# Reshaping a minibinder against a bacterial PLAT domain protein

The target was a PLAT domain-containing protein from Gammaproteobacteria, or possibly one domain of it. Its site lay mostly on β-strands, where leucines and isoleucines sat among histidines and small polar residues, with acidic side chains nearby.

Target sequence: MQFTHSHYIGTGVNHDNEQFEGKLTISNLSSTGTQSMHYICQRISDGEKVHEELALLTTNENGDKTLHLHMEELPSITIHTLATHDDALWTYSYTGTGQLEGFNSELVFEWNERKVKYLHRWAVNDEVSDKSWCLLEPVNVPDTDVSLSLTLSNNQ

The starting 85-residue minibinder: MKSLFAKKTSSGNYMMLVIDDDGNQYAVFLAKEDEYDYAVQLADIKTQEVYSFSVEAELDDLSDEEIMKTLLEIFEAIKKFVEER

Predicted complex (target, then binder):
Amino acid sequence: MQFTHSHYIGTGVNHDNEQFEGKLTISNLSSTGTQSMHYICQRISDGEKVHEELALLTTNENGDKTLHLHMEELPSITIHTLATHDDALWTYSYTGTGQLEGFNSELVFEWNERKVKYLHRWAVNDEVSDKSWCLLEPVNVPDTDVSLSLTLSNNQ
Amino acid sequence: MKSLFAKKTSSGNYMMLVIDDDGNQYAVFLAKEDEYDYAVQLADIKTQEVYSFSVEAELDDLSDEEIMKTLLEIFEAIKKFVEER
């Protein structure tokens, strides 16, 4: 389960029913298939950043696919585990504990060929429901300065 | 100890993937809470154990290289503390 492109851009709708442009950047970090994900959402009406997240997609000691996620809205890293998957659907789920008790989250990647719908589903002490989505398409982006990113090449 | 990945968010937070001398990998996250205070989380990628700390650091005036070096030093100190209890 790996992203095949390094850059995606698209549009979506957040939980406040605002349209945003989403940019997803993927880096390959090791021969073992670890990837990083950087996802930024900017509201279309004014260009304001309304969401940002960083994640590591990797594998734990039991062979489970995991997504270690930082969202600006949350006080801590959440570790989502791949719960449901097939060729067209990846669902990473997290059940909160400690200070996040009662928070349940699903990160859903819904594939149509090389395009992906990135859907955030969550709830606090309630049934998990859709909150935002972005329909992302792969793009070629010129090399940019990587001022704070150190990325290892993926070996094939 | 070295970093395999590091990224700064637009809000000034940092996320790193680090590997120690034994090959263990960790996700490290620093969130700025105040001018000199950072909330730090370290998650062992394989075991999923998470450790949380508060540290004092001055990162605003550092170059990107200096920030990376400082974050690795912070992580090394935290890991050593966790191992010693």

All structures and binding effects were computed, and none was measured. Each variant was made from the best design so far, the incumbent, and every swap refers to the binder.

## 1. Q48Y and M68N

Placed in the starting design, Q48Y and M68N seemed unfavorable to predicted binding. Binder Q48, on strand 5, had hydrogen-bonded to target N60 and touched I79, while M68 on the binder's helix lay against target L150. The variant could not be placed reliably, and neither swap could be blamed alone.

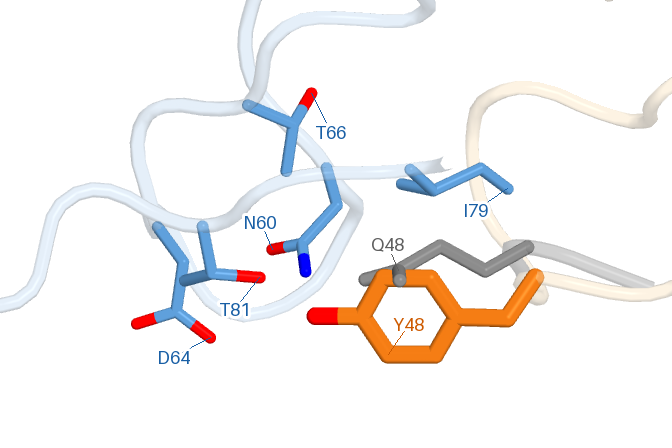
Q48Y overlaid on the earlier pose near target N60 and I79, with the old side chain gray, the new one orange and target residues blue. Here and below, any dashes link polar atoms that lie close in one sampled model; the discussion ignores those that don't recur across predictions.

## 2. T47G

Computed against the incumbent, T47G came out about flat for binding. This loop threonine had only grazed target E61, so there was probably little for glycine to lose. The pose shifted, and binder Q48 gave up its hydrogen bond to target N60 without evident net cost. The swap was not kept.

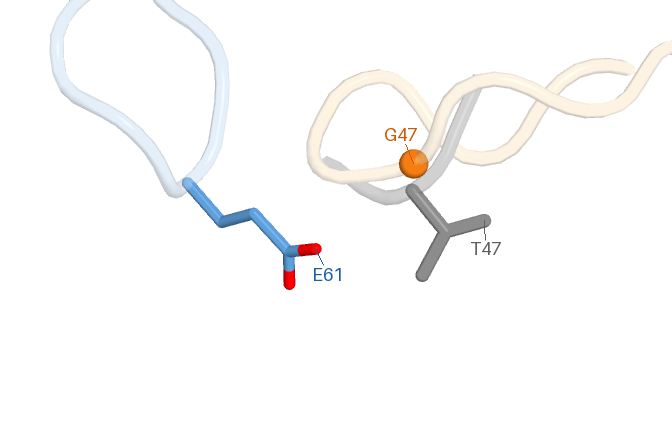
T47G beside target E61.

## 3. S10W, M15V and D64M

For S10W, M15V and D64M, the verdict was worsened predicted binding. In the binder, loop residue S10 had hydrogen-bonded to target K49 and E52, M15 on strand 2 had covered target L54, L56 and H68, and helical D64 had no steady partner. Losing the serine's bonds or the methionine's reach could have hurt, but no trustworthy pose emerged to show it.

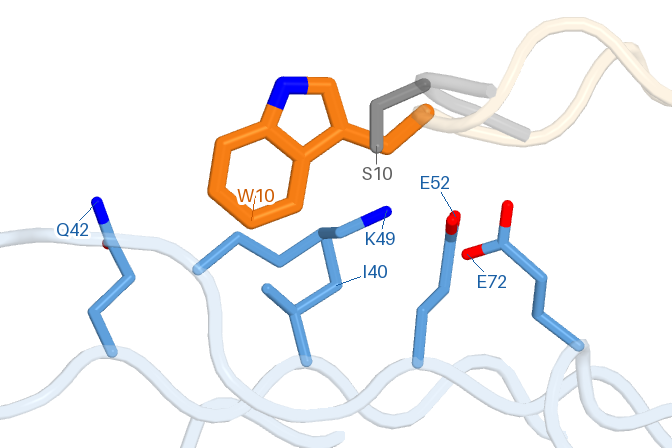
S10W with target K49, E52 and E72.

## 4. I45L

When I45L was introduced, modelled binding held steady. Leucine rested on target T58 and H68 just as isoleucine had, suggesting that this loop position accepted either shape. The incumbent stayed.

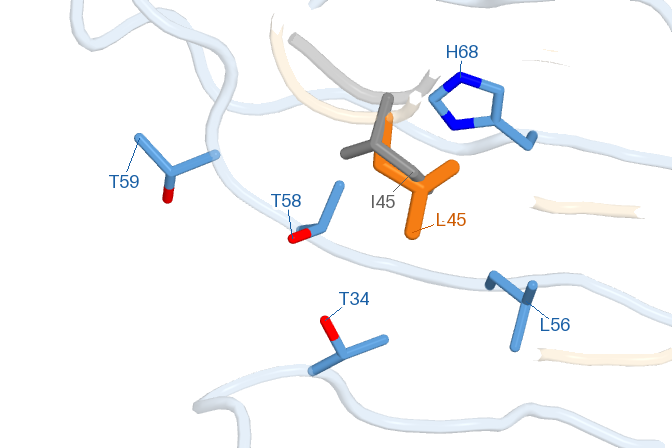
I45L with target T58 and H68.

## 5. N13Q and Q48L

The predicted affinity with N13Q and Q48L trailed the incumbent's. Binder N13, on strand 2, had only brushed target H70, while leucine at position 48 removed an amide facing target N60. The new pose was too uncertain to interpret.

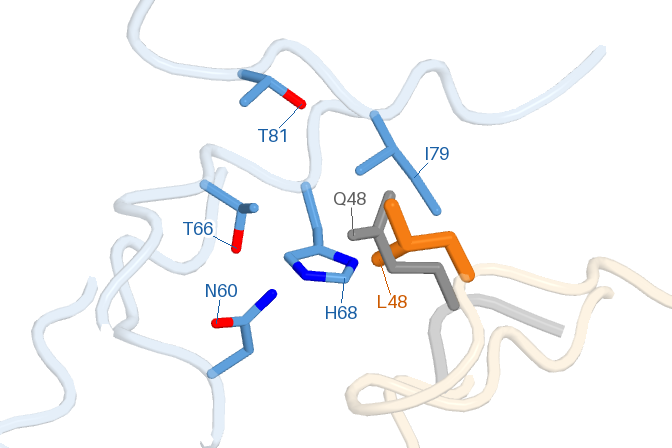
Q48L with target N60, H68 and I79.

## 6. Q48H

On its own, Q48H appeared unfavorable to modelled binding. No dependable pose was found, but here the loss belonged to a single position. Perhaps flexible glutamine fitted beside target N60 and I79 better than a ring did. Its hydrogen bond was unlikely to be the whole story, since variant 2 had managed without it.

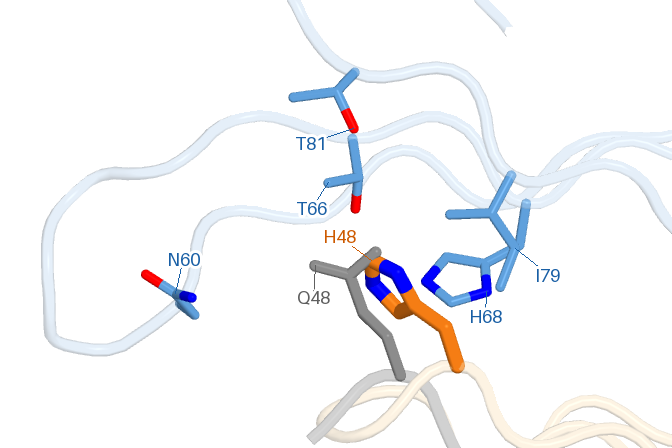
Q48H with target N60, T66 and I79.

## 7. L4K and V50L

Set against the incumbent, L4K with V50L gave a negative computed outcome for binding. Binder L4, on strand 1, had lightly touched target L29 and T151, and binder V50, on strand 5, had just reached target I79. Such faint contacts did not explain the loss, and the variant's placement was unresolved.

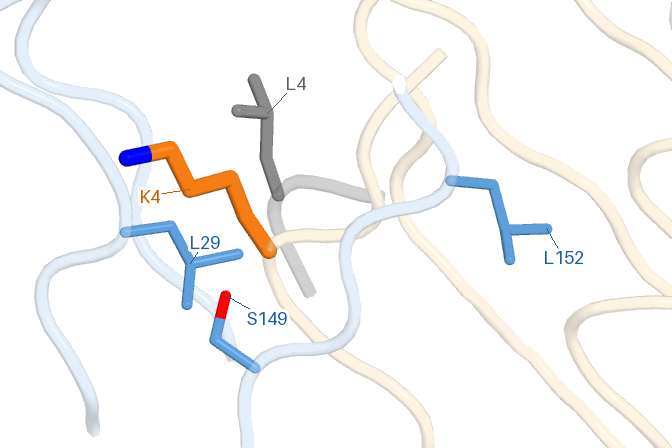
L4K with target L29, S149 and L152.

## 8. K2I

The verdict on K2I was improved predicted binding, and it replaced the starting design as incumbent. Lysine, at the start of strand 1, had lacked a steady partner, and isoleucine merely grazed target N154. Some packing against target S36 and H68 was lost elsewhere, so the contacts left the gain unexplained.

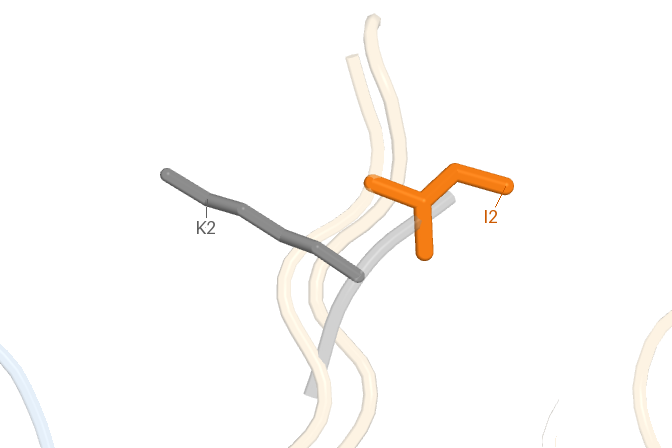
K2I with the old binder overlaid on the new pose and no target residue near enough to draw.

## 9. M15I, F29L and K46A

Introducing M15I, F29L and K46A gave tighter modelled binding, and all three were carried forward. Binder I15 still covered target L54 and L56, a natural match for an aliphatic side chain. On strand 3, binder L29 kept the phenylalanine's partners, target H70 and I77, and added S76. Binder loop residue A46 made a backbone hydrogen bond with target E61, where lysine had simply rested against it. No single swap could take the credit.

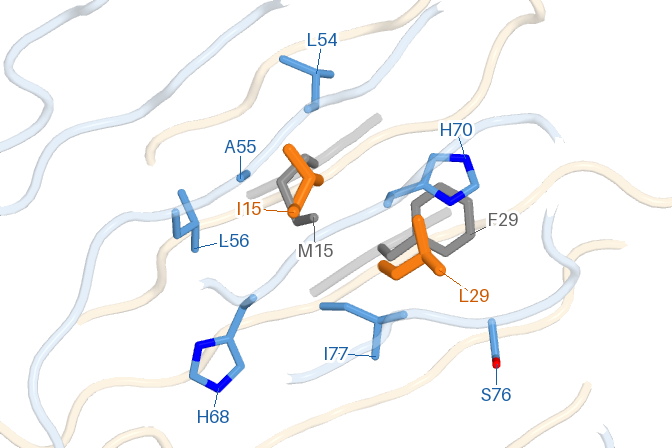
M15I and F29L with target L54, L56, H70, S76 and I77.

## 10. Q41F

The predicted affinity conferred by Q41F exceeded the incumbent's, and the swap was kept. On strand 4, glutamine had touched target S76 and hydrogen-bonded to the backbone of I77. Phenylalanine gave up that bond and lay against target H70 and S76.

The pose also shifted. Binder K7 left target L54 for S27 and a salt bridge with D143, while binder K8 paired backbone to backbone with target V146. The gain may have come from the ring meeting histidine, from the reseating of strand 1, or from both.

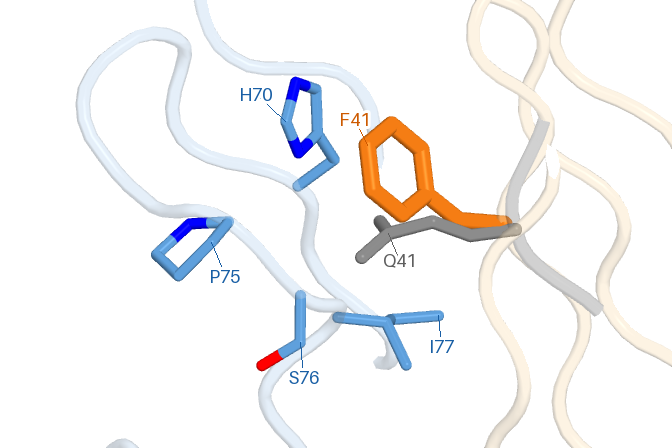
Q41F near target H70, S76 and I77, with the old binder overlaid on the new pose.

## 11. F5I, K7R and I45Q

Together, F5I, K7R and I45Q seemed unfavorable to predicted binding and were dropped. On strand 1, the smaller I5 kept target L29 but lost S30 and S149. Binder R7 lay against target H38 and L54, abandoning the lysine's bonds to S27, S147 and D143. Binder Q45 added contacts with target T58, T59 and N60, but the pose moved and the backbone pairing with target V146 broke. Unseating strand 1 plausibly outweighed those additions.

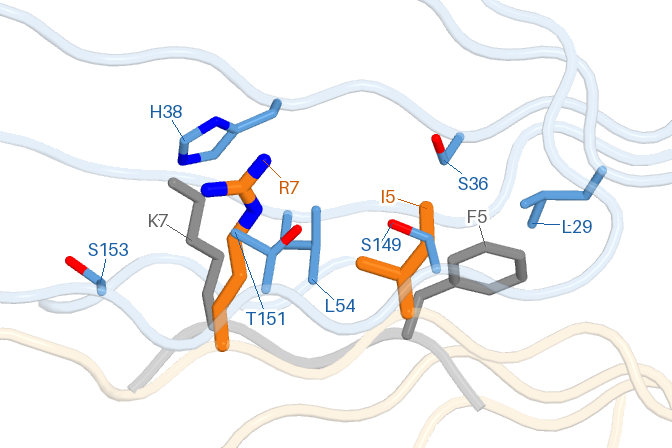
K7R and F5I near target L29, H38 and L54, with the old binder overlaid on the new pose.

## 12. Q48E and M68A

Computed against the incumbent, Q48E with M68A was strongly negative for binding. Binder E48 kept target I79 and gained a hydrogen bond to N60, whereas binder A68 reached only target L150, losing L148 and S149. Binder K7 also lost its salt bridge to target D143. Thinner hydrophobic cover or the added negative charge could have been responsible, and neither swap was kept.

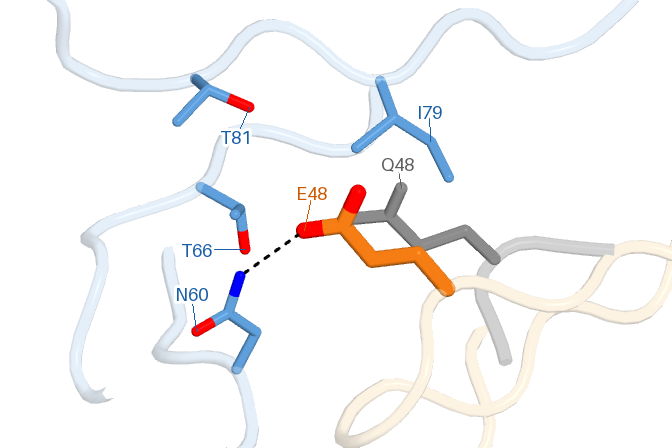
Q48E with target N60 and I79.

## 13. I15M and A31I

With I15M and A31I, the verdict was roughly steady predicted binding, so the incumbent remained. Binder M15 kept target S36, L54 and L56 but lost H38. On strand 3, I31 settled against target L54 and H70, which alanine had scarcely reached. Lost hydrogen bonds to target S27, E52 and D145 may have offset the added packing.

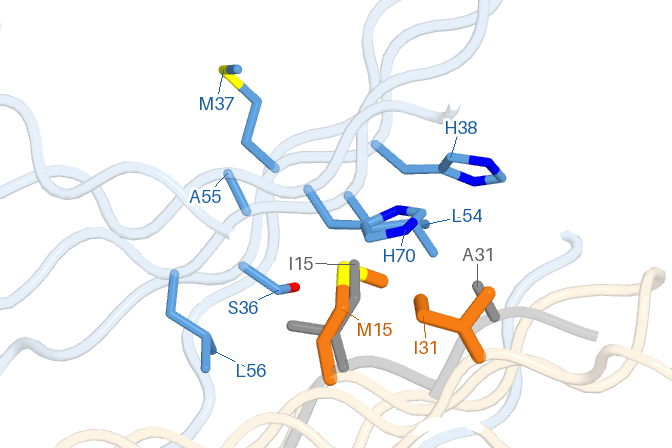
I15M and A31I with target H38, L54, L56 and H70.

## 14. K7R and L29F

When K7R and L29F went in, modelled binding tightened, and both were kept. Binder R7 preserved the lysine's contacts, reached target L29 and added a salt bridge to D145, as suits a broad guanidinium group among carboxylates. The restored binder F29 lost target L69 but spread onto A55, L56 and H68.

Neither swap was isolated. Arginine had also appeared in the losing variant 11, and this phenylalanine had been removed in the winning variant 9, so their value may have depended on the pose and the accompanying swaps.

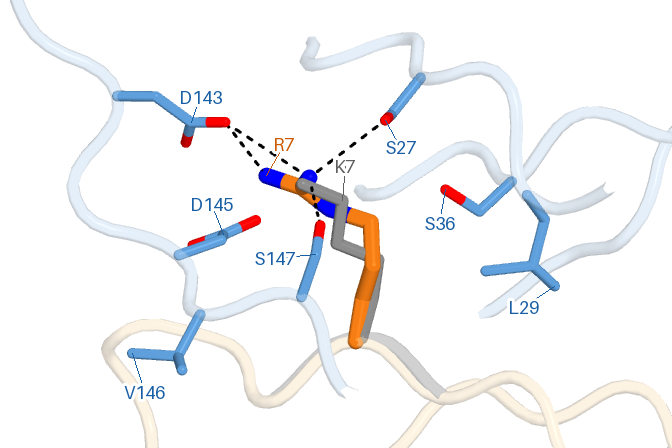
K7R with target S27, L29, D143, D145 and S147.

## 15. K8R

The predicted affinity with K8R about equalled the incumbent's, and the swap was not adopted. Arginine retained strand 1's backbone hydrogen bond with target V146 and also leaned on that valine. The main chain probably did the useful work here.

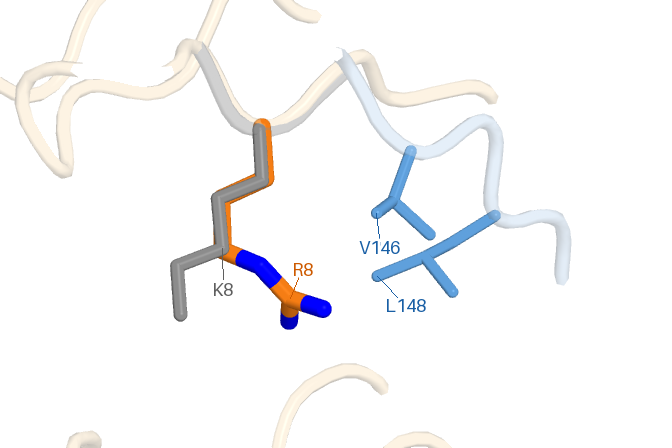
K8R with target V146 and L148.

## The resulting design

Variant 14 was the best overall, with far better predicted binding than the start. Its net swaps were K2I, K7R, M15I, Q41F and K46A.

Final sequence: MISLFARKTSSGNYIMLVIDDDGNQYAVFLAKEDEYDYAVFLADIATQEVYSFSVEAELDDLSDEEIMKTLLEIFEAIKKFVEER

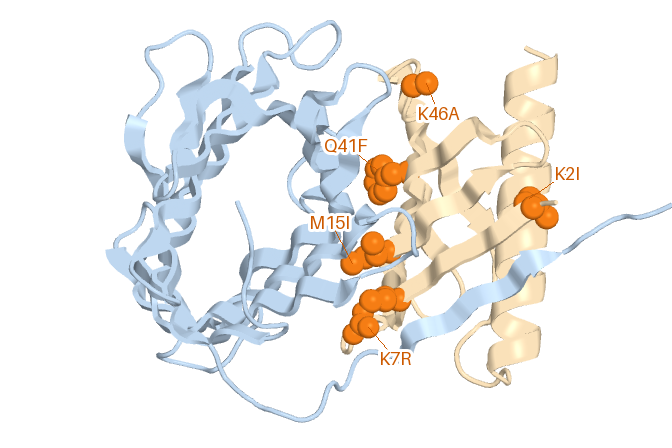
The final complex, with the target pale blue, the binder pale orange and side chains that differ from the start as orange spheres.

## What this target wants

The final interface was confidently modelled. Binder strand 1 ran alongside the target's C-terminal strand, with I2, L4, A6 and K8 making backbone hydrogen bonds to target L152, L150, L148 and V146 respectively. In that pose, the predictions favored a long cationic side chain at binder position 7, reaching target D143 and D145, with binder F5 against target L29 and binder M68 across target L148 and L150.

On the binder's sheet, they favored hydrophobic cover: isoleucine or methionine at 15 over target L54 and L56, a large nonpolar residue at 29, and phenylalanine at 41 against target H70 and I77. Binder position 45 accepted isoleucine or leucine when tested in the starting design.

The predictions argued against replacing binder Q48, since every variant that did so fared worse. Shrinking binder F5 or M68, adding bulk at S10 and putting a charge at L4 also looked risky, although each was tried only alongside other swaps.